The target is a DUF3298 domain-containing protein from Pseudomonas plecoglossicida, possibly just one domain of it. The site is a patch of loops and strands that combines exposed aromatic side chains with several acidic ones. The binder is a nanobody, and numbering runs sequentially along each chain, with no antibody scheme.

Target sequence: MKITKADIEGDFLNVVAEGYFFGHGAGSAANRVISVNLNLKTGEPVEFKDLFRAGYIKPINQLTASRLSSQIPDHWFETVTDDQCYYFDSSYLNLCFSEYGVASGANGNVTVSIKIKDLRGFVSLNGPLAFAF

Starting nanobody: QVQLVESGGGSVQPGESLRLSCQASGRSVSTLSMAWYRQAPGKQRELVARISTEGKIKYGDSAWGRFTISRDNTRNTVYLQMTSLNVEDTAVYYCNGISSNGGSGRDFGLYWGRGTQVTVSS

Structure prediction before any mutation:
Amino acid sequence: MKITKADIEGDFLNVVAEGYFFGHGAGSAANRVISVNLNLKTGEPVEFKDLFRAGYIKPINQLTASRLSSQIPDHWFETVTDDQCYYFDSSYLNLCFSEYGVASGANGNVTVSIKIKDLRGFVSLNGPLAFAF
Amino acid sequence: QVQLVESGGGSVQPGESLRLSCQASGRSVSTLSMAWYRQAPGKQRELVARISTEGKIKYGDSAWGRFTISRDNTRNTVYLQMTSLNVEDTAVYYCNGISSNGGSGRDFGLYWGRGTQVTVSS
Repeated sequence: MKITKADIEGDFLNVVAEGYFFGHGAGSAANRVISVNLNLKTGEPVEFKDLFRAGYIKPINQLTASRLSSQIPDHWFETVTDDQCYYFDSSYLNLCFSEYGVASGANGNVTVSIKIKDLRGFVSLNGPLAFAF
Repeated sequence: QVQLVESGGGSVQPGESLRLSCQASGRSVSTLSMAWYRQAPGKQRELVARISTEGKIKYGDSAWGRFTISRDNTRNTVYLQMTSLNVEDTAVYYCNGISSNGGSGRDFGLYWGRGTQVTVSS
């Protein structure tokens, strides 16, 4: 795995790592993407769920599916999880999906970008994305 | 840890049917997005069918009304029922499992079986 992003936005560090690995069994090599997101004031991890208010999964799923349908119509995305791989900057929240996760292997790793302003009403006012509201 | 073992492959004539099985161990198939892929010699591995953890099904173009994926949580097994087989269906068929929806979480796993050969010849 190699670090492909290491960026600070406000008090938050987003680190993204990517690499090839063989899945379990006798399959072909596949791309993998992971993230580590830290609050630099506390040193604590920031989970995807910590970006949002309770009940966030359904509205975030709708936004994610909408964006993904535009770039990969044949996708099979179903839901984010509380530990969804992500990174953000001043304008976009970016969701990362490893190869085979939401689409055929021909698509490699997939990134879905959502404008932070489109998250109005869903973000936690005490969380990392509050700066935009 | 998680293992996927395919069975049910073999040689058949065009027009015949065949049922593939994929038995999982180490984890319940109810917690995995399960799929069948196939790969003919010299071709890229292609999706045949996928069934999500919630039971939503997607078929690849190659399955077009002839194949059915199903999951039996009691037997921890996923099936591919293939009907109206033709010579273009000749391939190694692979079972696939993904441990989190969309490959997005820290516990993402990508699991493959070793494959089972299906040969359709007259």

Nothing here is measured in the lab: all structures and binding effects are computational predictions. At the start, the nanobody's CDR2 faces target W76 and E78, while its CDR3 reaches from target H24 and Y100 across to D83 and C85. Each step modifies the incumbent, the best design so far, and is compared with it. Substitutions always refer to the binder.

## Step 1: I98Q

I98Q is expected to reduce affinity. The CDR3 isoleucine packs against target Y100, whereas glutamine hydrogen-bonds to the backbone of target Y100 and G101. Binder N101 gains a bond to target T81, but binder L110 loses its backbone pairing with target H24. The new polar contacts apparently do not cover the losses here, so the starting design stays.

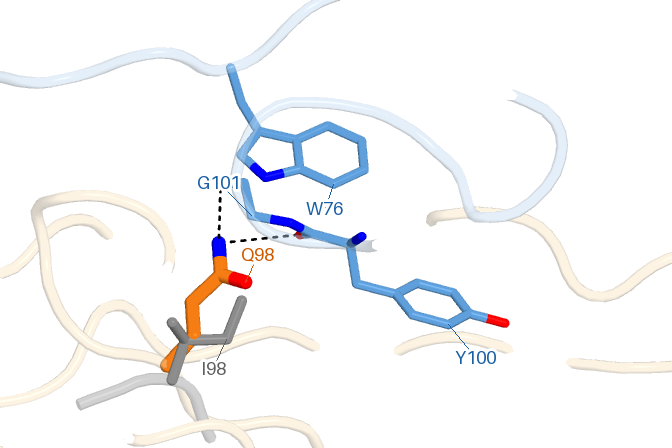
I98Q beside target W76, Y100 and G101, with the old side chain in gray, the new one in orange and target residues in blue. The close-ups each come from a single predicted structure, whose polar contacts are dashed; the text counts only contacts that most of the models share.

## Step 2: S33A

S33A is expected to enhance affinity and becomes the incumbent. Neither side chain at this CDR1 position holds a lasting target contact, so the effect is probably indirect. Binder N101 now bonds to the target T79 backbone and rests on target F97 and V102. Meanwhile, binder S52 leaves target E78, and binder S104 leaves target C85 and F97. Removing the hydroxyl may let CDR3 settle differently.

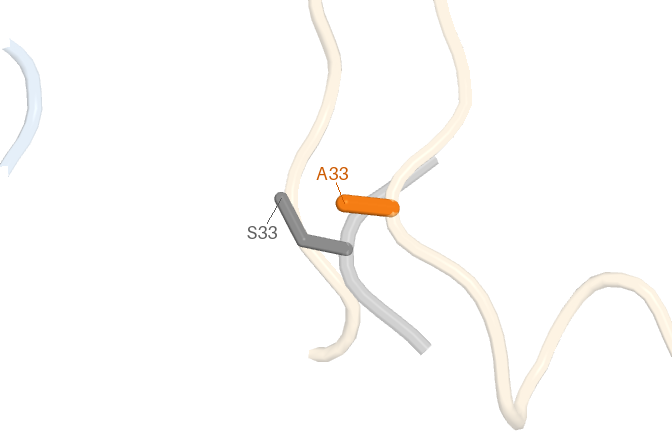
S33A, with no target residue near enough to be drawn.

## Step 3: R50Y

With R50Y, affinity is expected to fall. The CDR2 arginine lies against target W76, but the variant docks differently, placing the tyrosine on target I8, L13 and L40. Since the whole binder moves, this says little about how tyrosine suits W76 itself. The incumbent is unchanged.

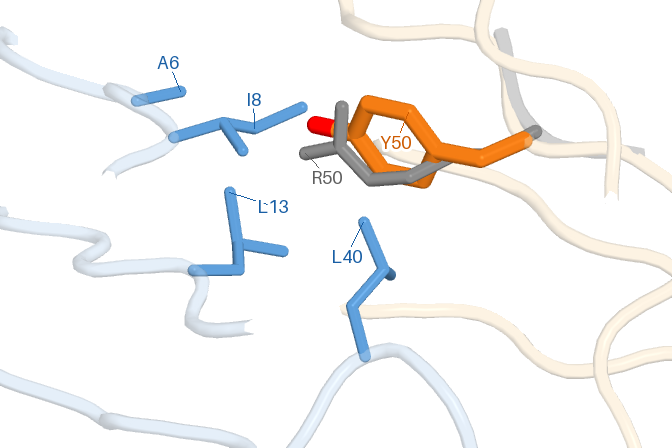
R50Y near target A6, I8, L13 and L40, with the old binder overlaid on the new pose.

## Step 4: G105I

G105I is expected to enhance affinity, and it joins S33A in the incumbent. The CDR3 glycine only grazes target R32 and I34. Isoleucine nestles against target I34, D83 and C85, and its backbone bonds to R32 and D83. Binder R106 also gains a backbone bond to target D83. A hydrophobic side chain likely fills space that glycine leaves empty and steadies the loop.

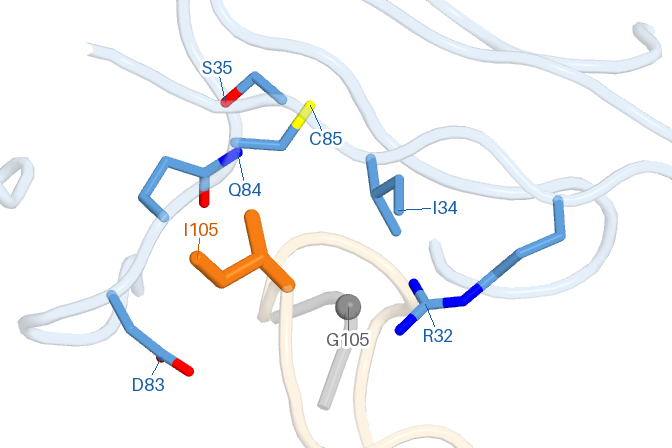
G105I among target R32, I34, S35, D83, Q84 and C85.

## Step 5: I98Q

On this newer background, I98Q is expected to leave affinity about the same. Glutamine again trades packing on target Y100 for backbone bonds to target Y100 and G101. Binder F108 shifts from target S98 to I34, and binder N101 loses target V102. The L110 pairing with target H24 survives this time, which may explain the milder result. The substitution is not kept.

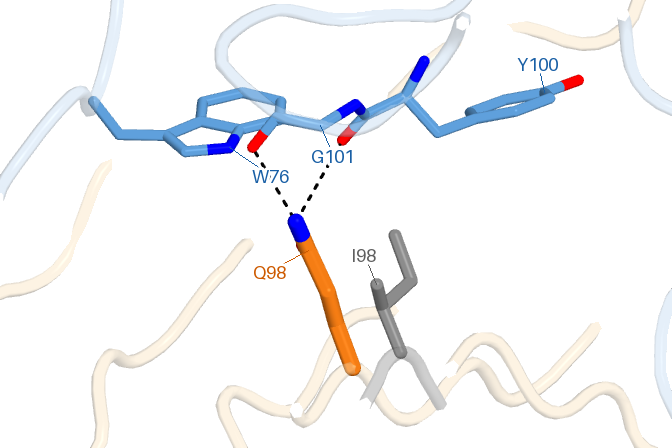
I98Q next to target W76, Y100 and G101.

## Step 6: G103M

A large drop in affinity is expected from G103M. The CDR3 glycine pairs with the backbone of target C85. Methionine gives that up to lie on target F97, and binder N101 loses its hold on target T79, F97 and V102. A new bond from binder S52 to target E78 does not compensate. This stretch of loop probably has little room for bulk, and glycine stays.

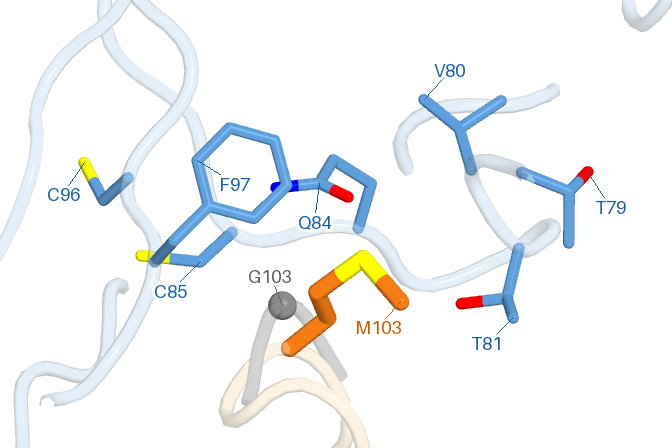
G103M with target T79, V80, T81, Q84, C85, C96 and F97.

## Step 7: E54V

E54V is expected to make little difference to affinity. In the incumbent, this CDR2 glutamate has no stable target contact, and valine merely brushes target E78. Removing an acid near another acid can help, but this one seems too peripheral to matter. The incumbent stands.

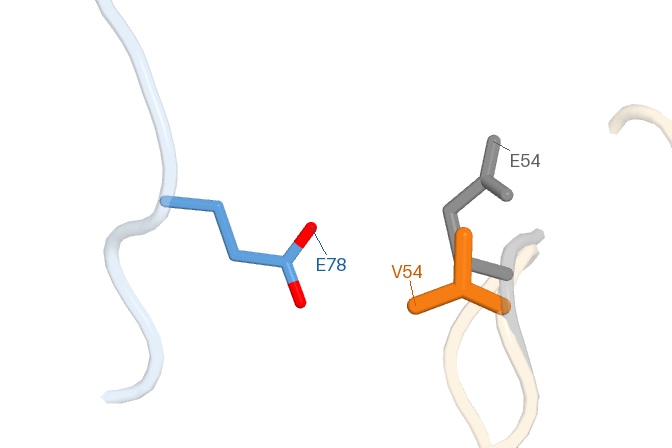
E54V near target E78.

## Step 8: I105L

Affinity is expected to hold roughly steady with I105L. Leucine keeps the packing on target I34 and C85 and the backbone pairing with target D83. It lacks the bond to target R32, and binder N101 slips off target V102. The spot seems to accept either branched hydrophobic shape, and isoleucine is retained.

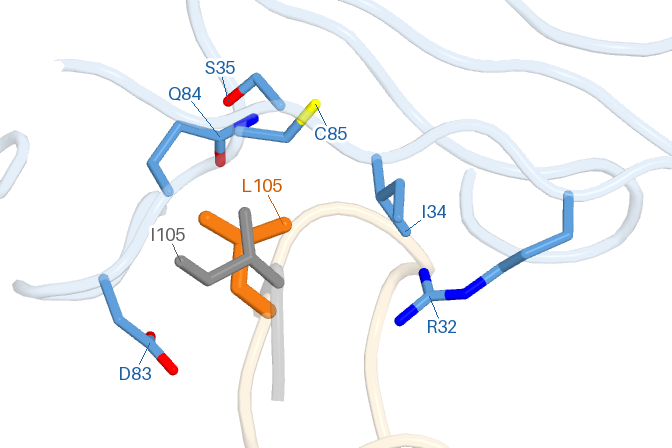
I105L among target R32, I34, S35, D83, Q84 and C85.

## Step 9: F108E

F108E is expected to reduce affinity. The CDR3 phenylalanine covers target F21, R32 and S98, while glutamate touches only R32 and forms no salt bridge with it. Binder I105 also loses its contacts with target R32 and I34, although binder W112 picks up target S28. A broad ring evidently serves better here than an opposite charge, so phenylalanine stays.

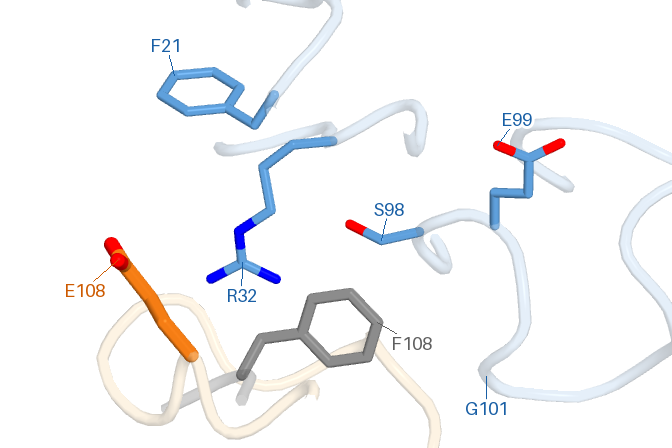
F108E with target F21, R32, S98, E99 and G101.

## Step 10: R50Y+I98Q+Y111I

Together, R50Y+I98Q+Y111I are expected to reduce affinity sharply. The original residues lie against target W76, Y100 and H24, respectively. The variant has no reliable docked arrangement, so its contacts cannot be read. Changing several aromatic contacts at once may be too disruptive, but no single substitution can be blamed, and none is kept.

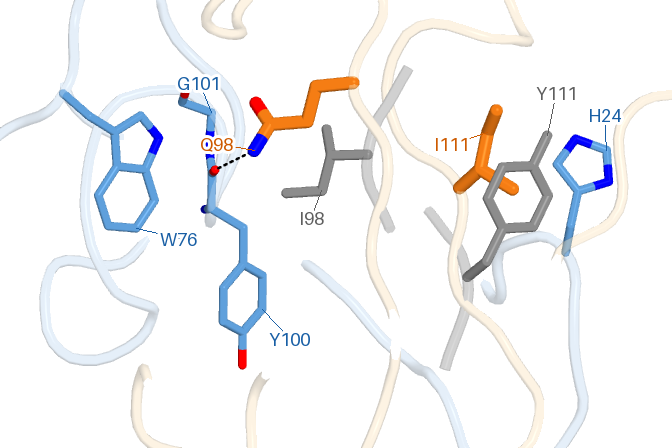
I98Q and Y111I with target H24, W76, Y100 and G101.

## Step 11: N101L

Weaker affinity is expected for N101L. The CDR3 asparagine bonds to the target T79 backbone while resting on target F97 and V102. Leucine only leans on T79. Binder G102 loses a backbone bond to target S98, though binder I105 adds one to target D83. The amide probably positions the loop in a way a similarly sized hydrocarbon cannot, and it stays.

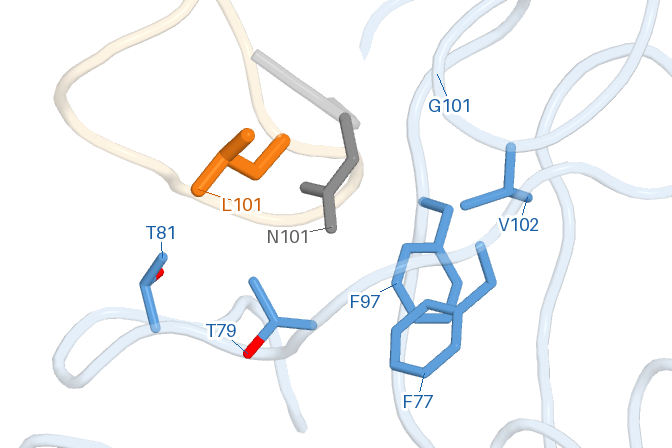
N101L with target F77, T79, T81, F97, G101 and V102.

## Step 12: S104K

S104K is expected to lower affinity. The CDR3 serine hydrogen-bonds to target D83, and lysine replaces that with packing and a salt bridge. However, neighbouring binder I105 comes off target I34. An exposed ion pair often gains little after shedding water, and this one may not repay the lost hydrophobic contact. Serine is retained.

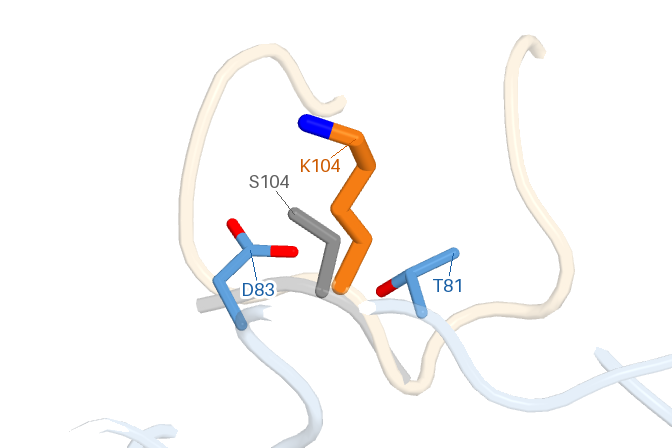
S104K beside target T81 and D83.

## Step 13: R50I

R50I is expected to cut affinity severely. Arginine lies against target W76, whereas with isoleucine the binder cannot be placed with confidence. A shorter, branched side chain may cover the indole poorly, though there are no new contacts to check that against. The incumbent remains S33A+G105I.

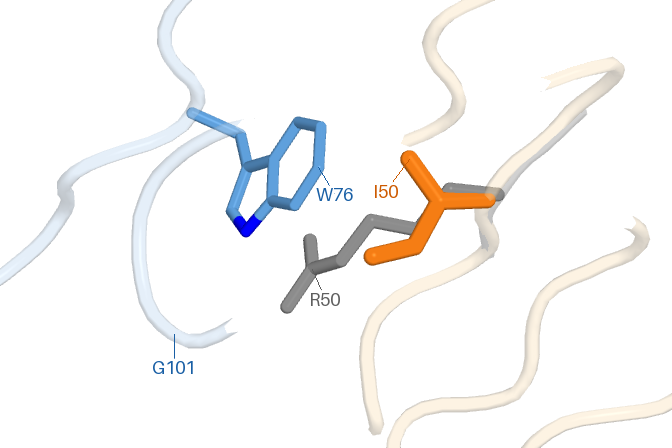
R50I near target W76 and G101, with the variant overlaid on the earlier design's pose.

## Step 14: R50Y+I98Q+S100G

The combination R50Y+I98Q+S100G is expected to enhance affinity, and all three substitutions enter the incumbent. Binder Y50 now takes over the packing on target W76, and binder Q98 bonds to the backbone of target Y100 and G101. Binder S100 only skims target G101, and its glycine replacement makes no lasting contact.

Elsewhere, binder L47 meets target S104 and binder S52 bonds to target E78. On the cost side, binder K58 leaves target D74, and binder D107 approaches the like-charged target D83.

Neither R50Y nor I98Q helps alone on earlier backgrounds, and the pair fares badly alongside Y111I. Glycine may give CDR3 the freedom to accommodate them, but S100G is never tested alone, so the credit belongs to the set.

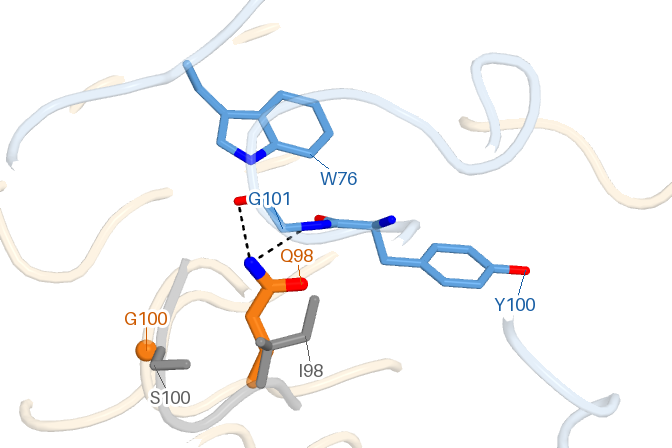
I98Q and S100G with target W76, Y100 and G101.

## Step 15: L110S

L110S is expected to reduce affinity. The CDR3 leucine contacts target F21 and Y100 and pairs with the target H24 backbone, and serine keeps none of this. Binder F108 and Y111 also let go of target F21 and H24, respectively, despite small gains elsewhere. Leucine appears to anchor this end of the loop, and it stays.

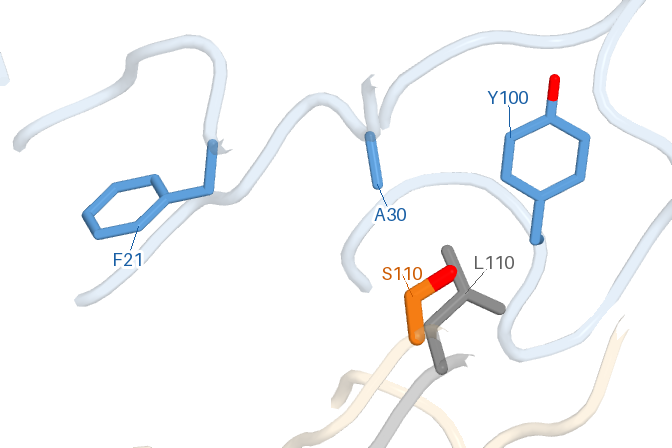
L110S with target F21, A30 and Y100.

## Step 16: K56Y

With K56Y, affinity is expected to decline. The CDR2 lysine lightly touches target H75 through E78, and tyrosine is just as loosely engaged with W76 and E78. Binder K58 regains target D74, while binder F108 and L110 both lose target F21. Removing a positive charge beside an acidic loop may hurt, but the local contacts do not clearly explain the result. Lysine is kept.

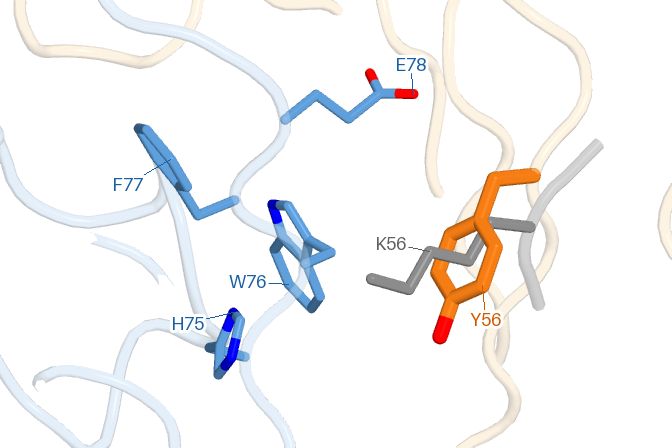
K56Y along target H75, W76, F77 and E78.

## Step 17: Y50Q+I105L+L110T

Y50Q+I105L+L110T is expected to reduce affinity greatly and is not adopted. Binder Q50 still lies on target W76, and binder L105 still contacts target I34 and C85. Binder T110, however, lacks leucine's packing on target F21 and Y100 and its backbone pairing with H24. Binder Q98 also loses its bond to target Y100, and binder N101 leaves target F97. Given steps 8 and 15, L110T is a plausible contributor, but this variant does not isolate it.

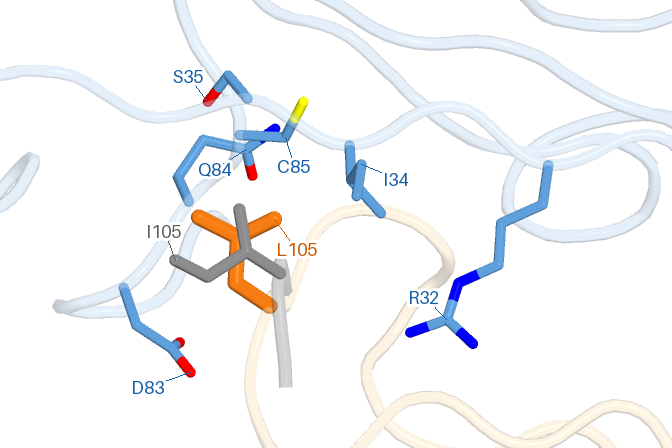
I105L among target R32, I34, S35, D83, Q84 and C85.

## The resulting design

The best design overall is the step 14 incumbent, S33A+R50Y+I98Q+S100G+G105I. Its interface is modelled with confidence, and it is expected to bind far more tightly than the starting nanobody.

Final nanobody: QVQLVESGGGSVQPGESLRLSCQASGRSVSTLAMAWYRQAPGKQRELVAYISTEGKIKYGDSAWGRFTISRDNTRNTVYLQMTSLNVEDTAVYYCNGQSGNGGSIRDFGLYWGRGTQVTVSS

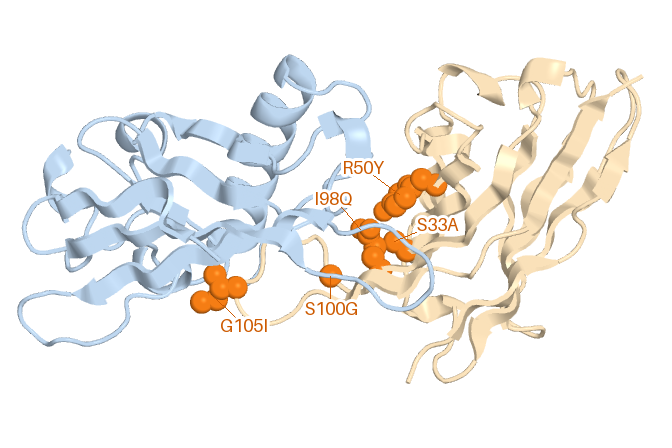
The whole final complex, with the target in pale blue, the binder in pale orange and side chains that differ from the start as orange spheres.

## What this target wants

The predictions favor an interface carried mainly by CDR3, with hydrophobic side chains at a few anchor points. These are isoleucine or leucine at binder 105 against target I34 and C85, phenylalanine at binder 108 over target F21 and R32, and leucine at binder 110 against target F21 and Y100. Binder Y37, Y111 and W112 add aromatic cover around target Y100 and H24.

Between the anchors, the models prefer small or polar binder residues that support hydrogen bonding: N101, G103 and S104. Binder R106 supplies salt bridges to target E47 and D83. Target W76 is served by arginine at binder 50, or by tyrosine when binder Q98 and G100 accompany it. Alanine is favored over serine at binder 33, apparently through an indirect effect.

The predictions argue against bulk at binder 103, leucine at 101, isoleucine at 50, tyrosine at 56, and polar replacements at 108 or 110. They also disfavor lysine at binder 104, where the added salt bridge comes with a loss of neighbouring hydrophobic packing.